A tryptophan on a surface loop is the most distinctive residue of this site, which also offers a loop tyrosine and several acidic side chains. The target is a bacterial alcohol dehydrogenase-like N-terminal domain-containing protein, and the binder is a 64-residue, three-helix minibinder. None of these binders has been made or assayed; structures and outcomes alike are computed.

Target sequence: MTYAYGATAATNPLEKLTIQRRDVGHHDVKIDIAYCGVCHSDIHQVRSEWDGTQYPCVPGHEIVGRVTEVGKHVSKFHVGDLVGVGCIVDSCRHCTDCEEGLENYCDNMVGTYNFPTPDAPGYTLGGYSQHIVVDEKALLQIEI

Starting binder: GDERVLENIRLLKKAARDAGDERLRRKAESMIREFYRMKRQGESVEYLMYMANALIMIAERKLN

Modelled complex:
């Protein structure tokens, strides 16, 4: 369980919520979120201005934080690393866009929040939260 | 409904044009074609709504 900020309806203000993240799997990384940027898109999605918003909606796709846990098979990232998560948390990794480093345009991309996923609650919950668990392939290494 | 999905794809196309992102604009055009194909074949177009919304977010980050 962790705390987050999200909206429970299109007309409600953001409020403190408790959410569940998945356990750290073999290829997952747990990140303590230090900063999450606020975008105009967060307001649009929270207000359901494009329809289709699933509530509660936890926005945020400009995530910066430090690795606190790594899965058994994760070798590229280590506890203490400074990392980022952007607009997607998954892609197919083998289409032309993925091979060109343009994973955002993958036909099988998974958005960082409010996007269908098999994990509970059935859609992704974003970076307005204390921590997040993502596949290591979604991480961006941040150089200071 | 389904007509809202098409509206969202058209909004994506506009956002991509405003951002100067030609690849994203072309993807929006292909999504419009996919919308009509899926409708003809009786397939749900719900996934296109989620994709359009996510891609609008990507386009809007380029404008900021």
């Amino acid at each position: 369980m962790t705390y987050a900020y999200g909206a429970t309806a299109a007309t409600n203000p953001l409020e403190k919520l408790t959410i569940q993240r998945r356990d750290v799997g073999h290829h997952d990384v747990k990140i303590d979120i230090a900063y999450c940027g606020v975008c105009h898109s967060d307001i649009h999605q929270v207000r359901s201005e494009w329809d289709g918003t699933q509530y509660p909606c936890v926005p945020g796709h400009e995530i910066v934080g430090r690795v606190t846990e790594v899965g058994k098979h994760v070798s590229k990232f280590h506890v203490g690393d400074l990392v980022g998560v952007g607009c997607i948390v998954d892609s197919c990794r083998h289409c032309t866009d993925c091979e060109e480093g343009l994973e955002n345009y993958c036909d099988n991309m998974v958005g960082t929040y409010n996007f269908p996923t098999p994990d509970a609650p059935g859609y992704t919950l974003g970076g307005y939260s204390q921590h997040i668990v993502v596949d290591e392939k979604a991480l961006l290494q941040i150089e200071i | 409904g389904d007509e809202r999905v098409l509206e969202n794809i058209r909004l994506l196309k506009k956002a991509a044009r405003d951002a100067g992102d030609e690849r994203l604009r072309r993807k929006a055009e292909s999504m419009i074609r996919e919308f009509y194909r899926m409708k003809r074949q009786g397939e749900s177009v719900e996934y296109l709504m989620y994709m359009a919304n996510a891609l609008i977010m990507i386009a809007e980050r380029k404008l900021n």

The binder's third helix lies against target Trp50, His61, Met109 and Phe115. Its second helix meets target Tyr105 and nearby acids, while its first reaches the Trp50 loop. Every substitution is made in the incumbent, the best binder so far.

Problem: What follows from serine in place of Glu60 and tryptophan in place of Arg61?

Solution: Predicted binding is reduced, and the starting design stays. Glu60 hydrogen-bonds to target Ser41, and Arg61 forms a salt bridge with target Glu62. Tryptophan may be too bulky here, but the mutant cannot be placed reliably, so its contacts are unknown.

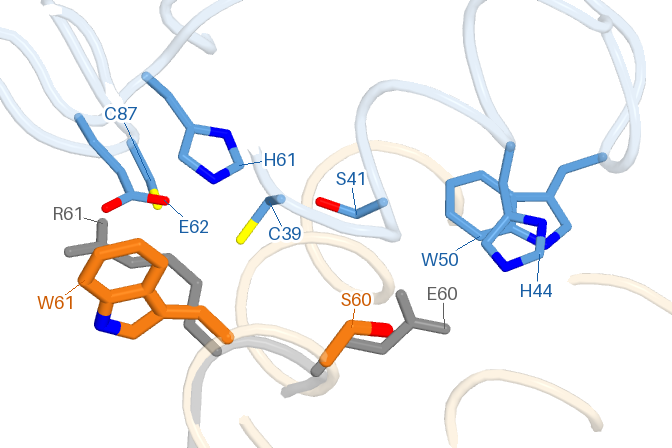
Tryptophan in place of Arg61 and serine in place of Glu60, old side chains gray and new orange, with target Ser41, His61 and Glu62 in blue. These views use one predicted model apiece and draw its polar contacts as dashes; only those that persist from model to model count as bonds in the text.

Problem: What about arginine in place of Glu34, arginine in place of Met49 and tyrosine in place of Leu55?

Solution: Computed binding goes up, making this the incumbent. Where methionine only packs, Arg49 adds a salt bridge to target Asp51. Leu55 scarcely reaches the target, whereas Tyr55 rests on its Tyr105 and Met109 and hydrogen-bonds to its backbone. Either gain could matter; position 34 makes no lasting contact.

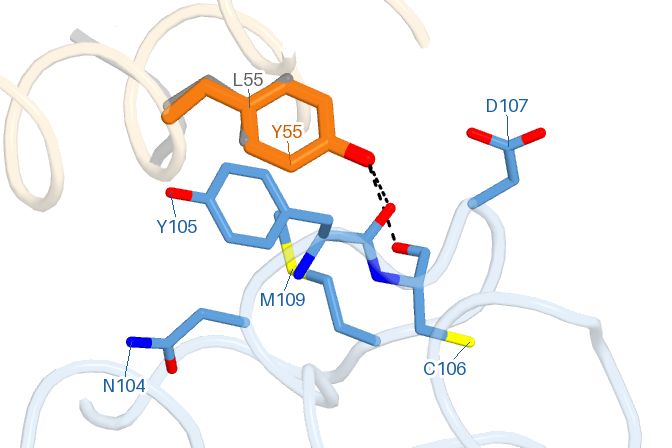
Tyrosine in place of Leu55, with target Tyr105, Cys106 and Met109.

Problem: How does proline in place of Leu24 fare?

Solution: It is computed to be unfavorable and is dropped. Leucine lies against target Tyr105, while the mutant has no dependable docked position. Proline lacks a backbone amide hydrogen and probably distorts the second helix.

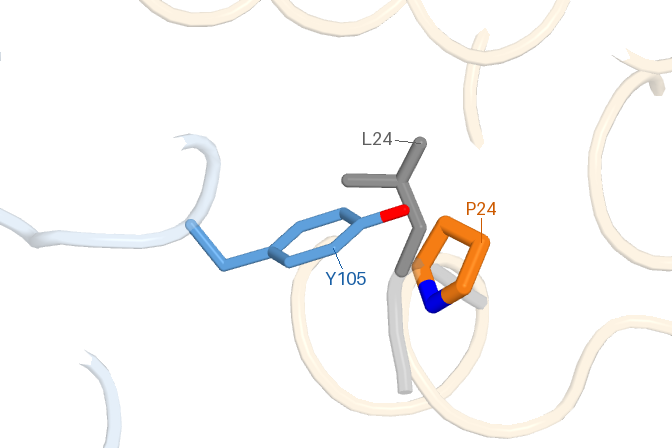
Proline in place of Leu24, beside target Tyr105.

Problem: What happens with lysine in place of Met51 and arginine in place of Glu60?

Solution: The mutant is predicted to bind more tightly and takes over. Methionine simply touches target Asp107; lysine hydrogen-bonds to that residue's backbone and leans on target Phe115. Arg60 gives up the hydrogen bonds to target Ser41, so lysine seems the likelier contributor, though neither is tested alone.

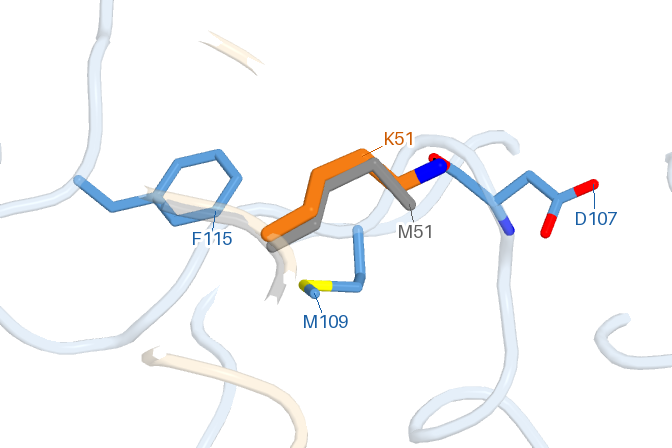
Lysine in place of Met51, with target Asp107 and Phe115.

Problem: And tryptophan in place of Asn53, valine in place of Ala54 and glutamate in place of Arg60?

Solution: Predicted binding is improved, and all three are kept. Asparagine touches only target Trp50, while the broad indole also covers Gln45, Gly52 and Asn114. Valine retains alanine's hydrophobic partners, target Met109 and Phe115, and Glu60 again bonds to target Ser41. The credit cannot be divided here.

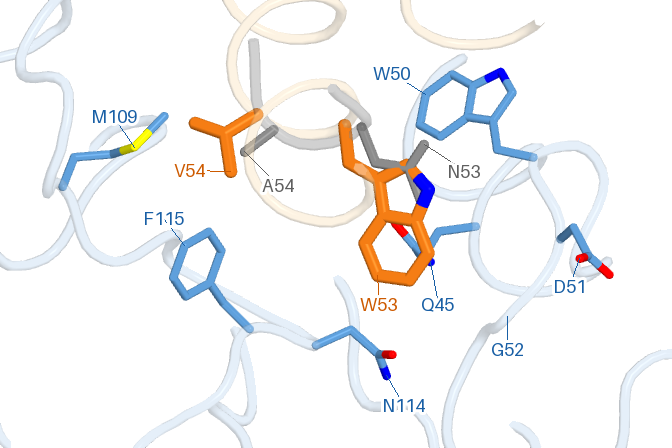
Tryptophan in place of Asn53 and valine in place of Ala54, with target Trp50, Met109 and Phe115.

Problem: What comes of glutamate in place of Lys51 and tyrosine in place of Val54?

Solution: Computed binding goes down sharply, so the incumbent stands. Its Lys51 pairs with target Asp107, which glutamate barely reaches and would tend to repel. Tyr54 finds target Cys87, Ile88 and Asn104 but leaves Phe115, so altered packing may also contribute.

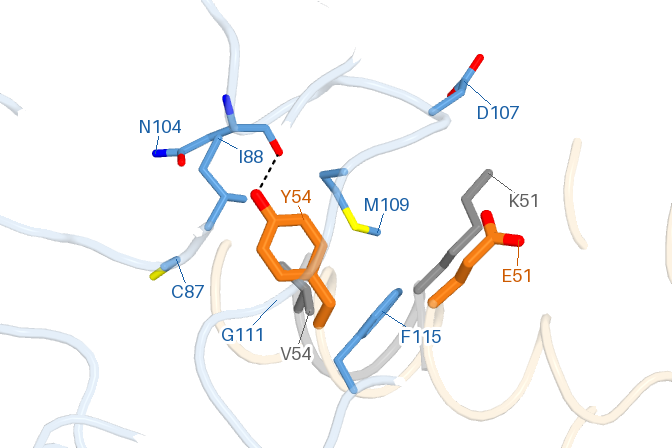
Tyrosine in place of Val54 and glutamate in place of Lys51, with target Asn104, Asp107 and Met109.

Problem: What does lysine in place of Met38 do?

Solution: Predicted binding is essentially unchanged, and methionine stays. Neither side chain holds a contact with the target from this spot on the second helix.

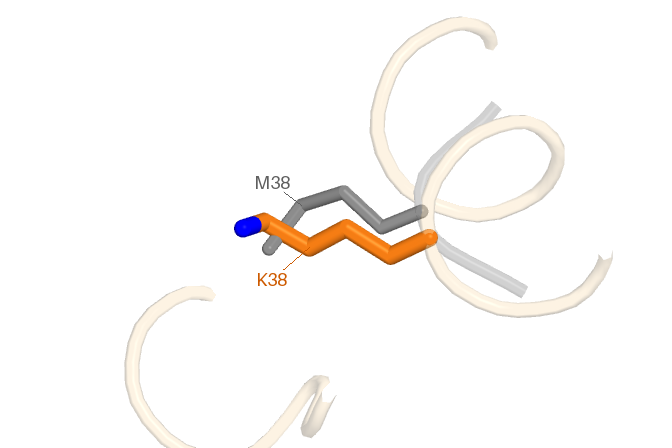
Lysine in place of Met38, with no target residue near enough to draw.

Problem: What does alanine in place of Leu12 do?

Solution: It is superior by the score and is carried forward. Neither residue, on the first helix, steadily touches the target. Elsewhere, binder Tyr50 gains target Gln54 and binder Glu60 gains target His40, while binder Lys51 loses its salt bridge. The helices may settle differently, but no direct contact explains the gain.

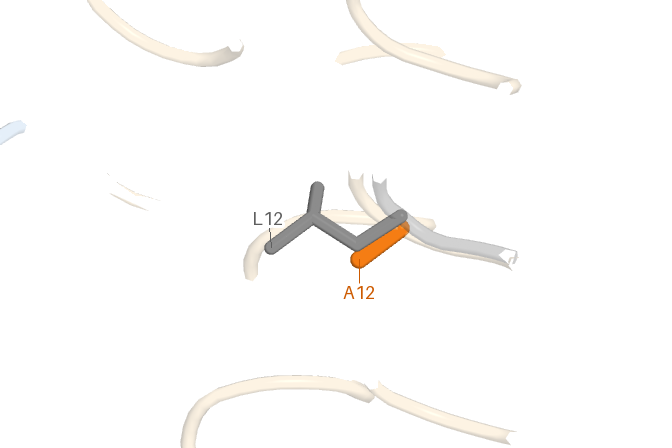
Alanine in place of Leu12, with no target residue nearby.

Problem: How does asparagine in place of Trp53 compare?

Solution: The mutant is predicted to bind more weakly, so tryptophan stays. Asparagine keeps target Trp50 but loses Gln45, Gly52 and Asn114. This lone reversal isolates position 53 and suggests that the ring's broad coverage is valuable.

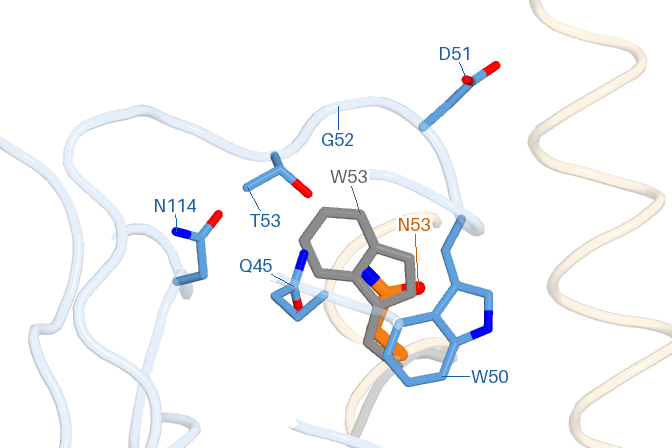
Asparagine in place of Trp53, with target Gln45, Trp50 and Asn114.

Problem: What of lysine in place of Gly1, tryptophan in place of Tyr50 and histidine in place of Glu60?

Solution: The set is computed to be strongly unfavorable and is discarded. The new tryptophan keeps target Phe115 and Pro116 but misses Gln54. Histidine still bonds to target Ser41, yet loses the backbone bonds to His40 and Ser41, for which a carboxylate may be better suited. Position 1 only grazes the target either way.

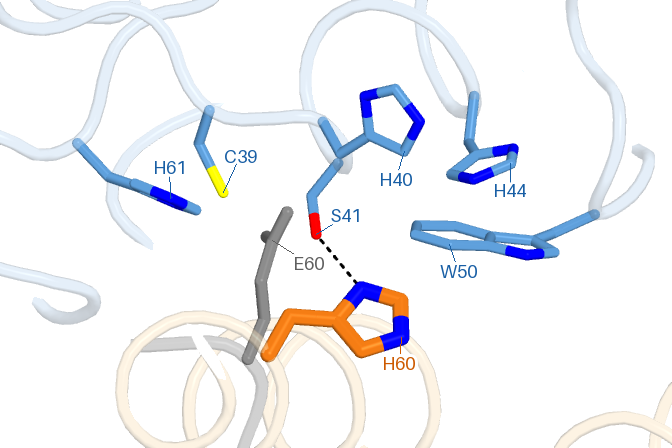
Histidine in place of Glu60, with target His40 and Ser41.

Problem: What results from threonine in place of Arg49, valine in place of Trp53 and leucine in place of Glu60?

Solution: Predicted binding is greatly reduced, and none is kept. Threonine cannot form the salt bridge to target Asp51, valine reaches only target Trp50, and leucine's side chain cannot hydrogen-bond to target Ser41. The losses plausibly add up.

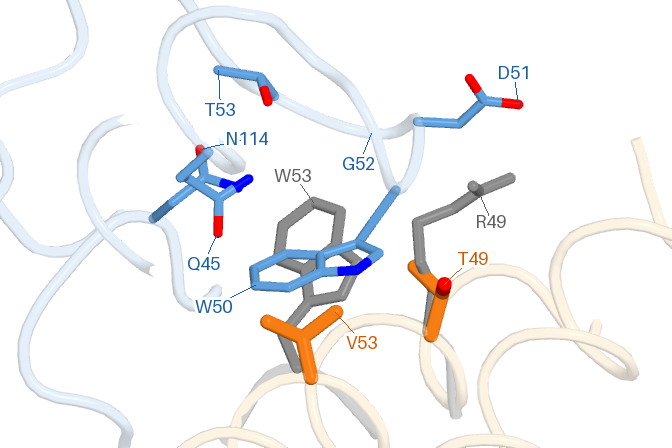
Valine in place of Trp53 and threonine in place of Arg49, with target Trp50 and Asp51.

Problem: How about phenylalanine in place of Leu11 and isoleucine in place of Tyr50?

Solution: This mutant is far inferior by the score and is set aside. Isoleucine retains target Phe115 and Pro116 but loses Gln54, and position 11 loses a faint touch on target Trp50. Such small changes hardly explain the drop; phenylalanine might crowd the binder's own helices.

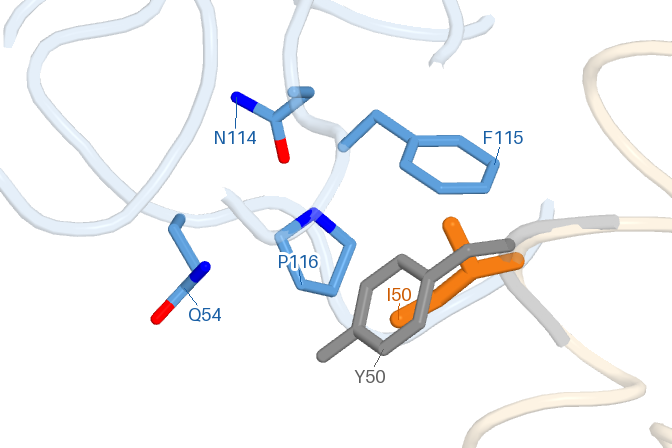
Isoleucine in place of Tyr50, with target Gln54, Phe115 and Pro116.

Problem: What happens with alanine in place of Arg61?

Solution: Computed binding stays about level, and arginine remains. Its hydrogen bond to the backbone of target His61 and its packing against Glu62 both vanish. They apparently add little, perhaps because pulling arginine out of water offsets their benefit.

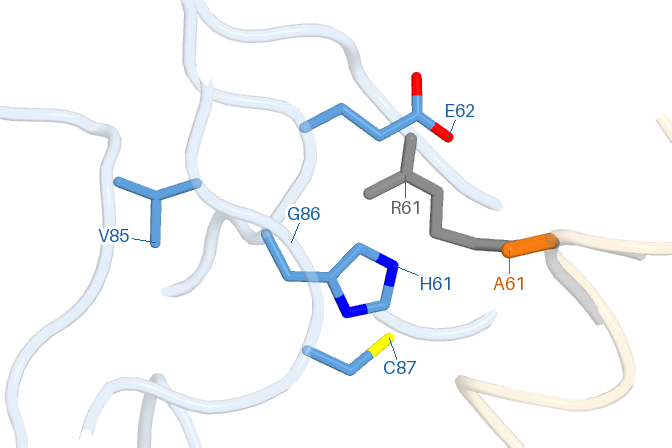
Alanine in place of Arg61, with target His61 and Glu62.

Problem: What follows from aspartate in place of Asn8, tyrosine in place of Arg23 and threonine in place of Arg49?

Solution: The mutant is predicted to bind much more weakly and is dropped. In the incumbent, Asn8 bonds to the backbone of target Trp50, Arg23 pairs with target Asp97 and Glu100, and Arg49 with target Asp51. A more negative binder probably suits this acidic surface poorly, though no trustworthy bound structure emerges to show it.

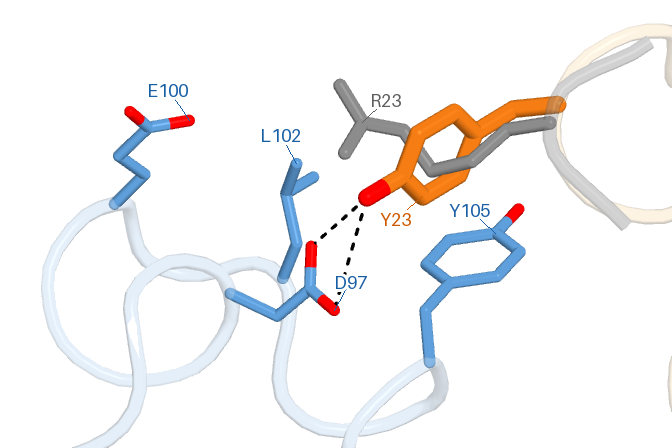
Tyrosine in place of Arg23, with target Asp97, Glu100 and Tyr105.

Problem: And methionine in place of Asp21, histidine in place of Met57 and phenylalanine in place of Ile58?

Solution: Computed binding goes down steeply, leaving the incumbent in place. Loop position 21 loses its hydrogen bond to target Tyr105. Histidine bonds to target Ser41 but abandons Trp50 and Tyr113, aromatics that flexible methionine may fit better. Phenylalanine keeps isoleucine's partners, and no single cause is isolated.

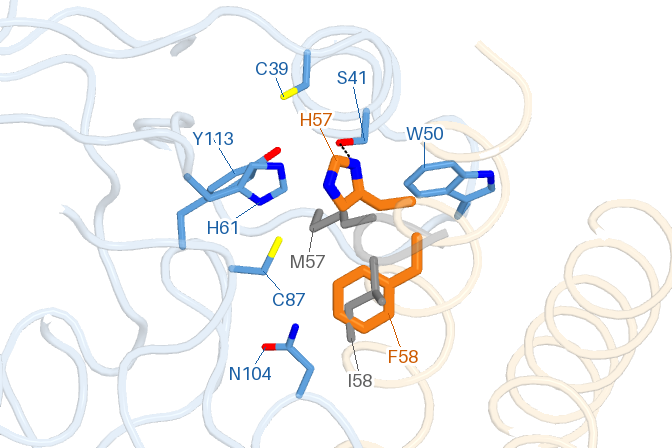
Histidine in place of Met57 and phenylalanine in place of Ile58, with target Ser41, Trp50, Cys87 and Tyr113.

Problem: How does serine in place of Lys27 fare?

Solution: It is computed to be highly unfavorable, so lysine stays. From the second helix, lysine bridges target Asp97 and Asp107, lies along Tyr105 and bonds to its backbone. Serine keeps none of this, presumably lacking both reach and charge.

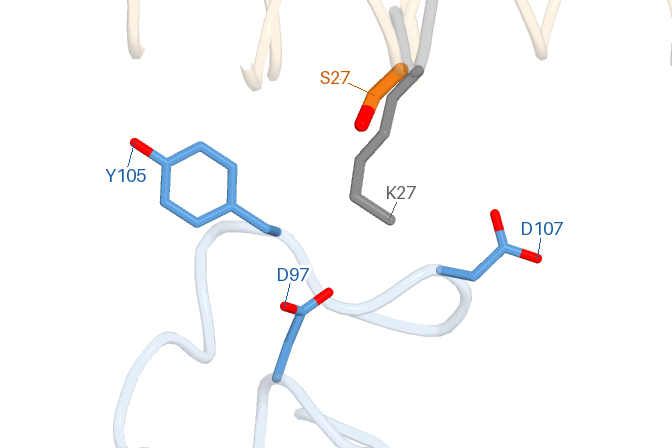
Serine in place of Lys27, with target Asp97, Tyr105 and Asp107.

Problem: What about arginine in place of Tyr47, asparagine in place of Trp53 and leucine in place of Tyr55?

Solution: Predicted binding is reduced, and the incumbent holds. Arg47 and Leu55 merely brush target Phe115 and Met109, where the tyrosines pack, and Asn53 retains only target Trp50. Since asparagine alone is already unfavorable, the worth of the tyrosines remains uncertain.

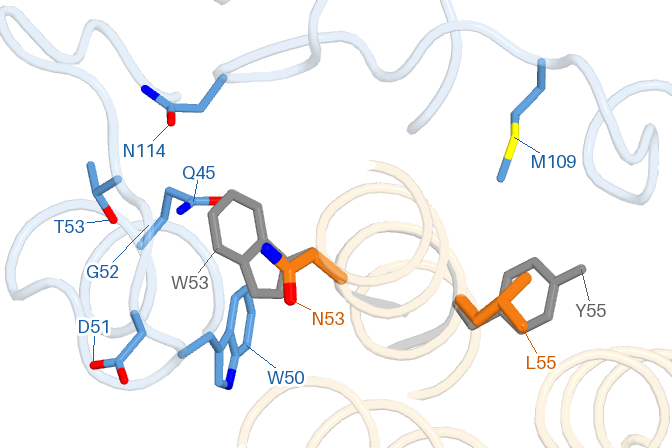
Asparagine in place of Trp53 and leucine in place of Tyr55, with target Trp50 and Met109.

The best design overall carries Ala12, Arg34, Arg49, Lys51, Trp53, Val54 and Tyr55, with Glu60 restored. It is predicted to bind far more tightly than the start, through a confidently modelled interface.

Final binder: GDERVLENIRLAKKAARDAGDERLRRKAESMIRRFYRMKRQGESVEYLRYKAWVYIMIAERKLN

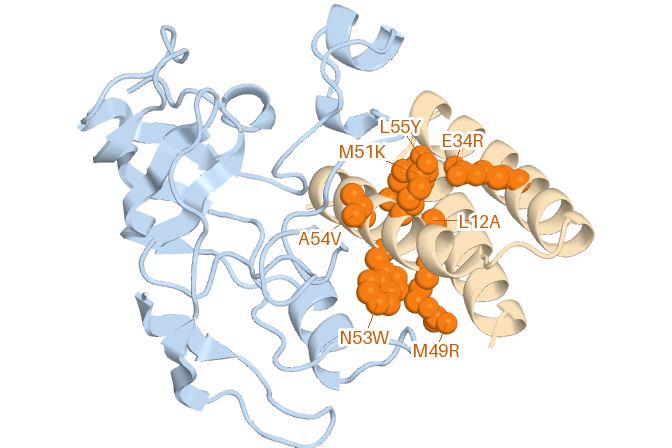
The final complex, target pale blue and binder pale orange, with side chains that differ from the start as orange spheres.

What, then, does this target want? The predictions favor long, positive side chains facing its acids. Binder Lys27, between target Asp97 and Asp107, is the clearest case; support for binder Arg23, Arg49 and Lys51 comes only from combined substitutions.

Along the third helix they favor tryptophan at 53, against the target's Trp50 loop. With less certainty, they favor tyrosine at 50 and 55, compact valine at 54, methionine at 57, and glutamate at 60 beside target His40 and Ser41. Away from the interface, alanine is preferred to leucine at 12, while binder Met38 and Arg61 tolerate lysine and alanine respectively.

The predictions argue against proline at 24, short side chains at 27 or 53, and combinations that turn acidic residues toward this already acidic surface.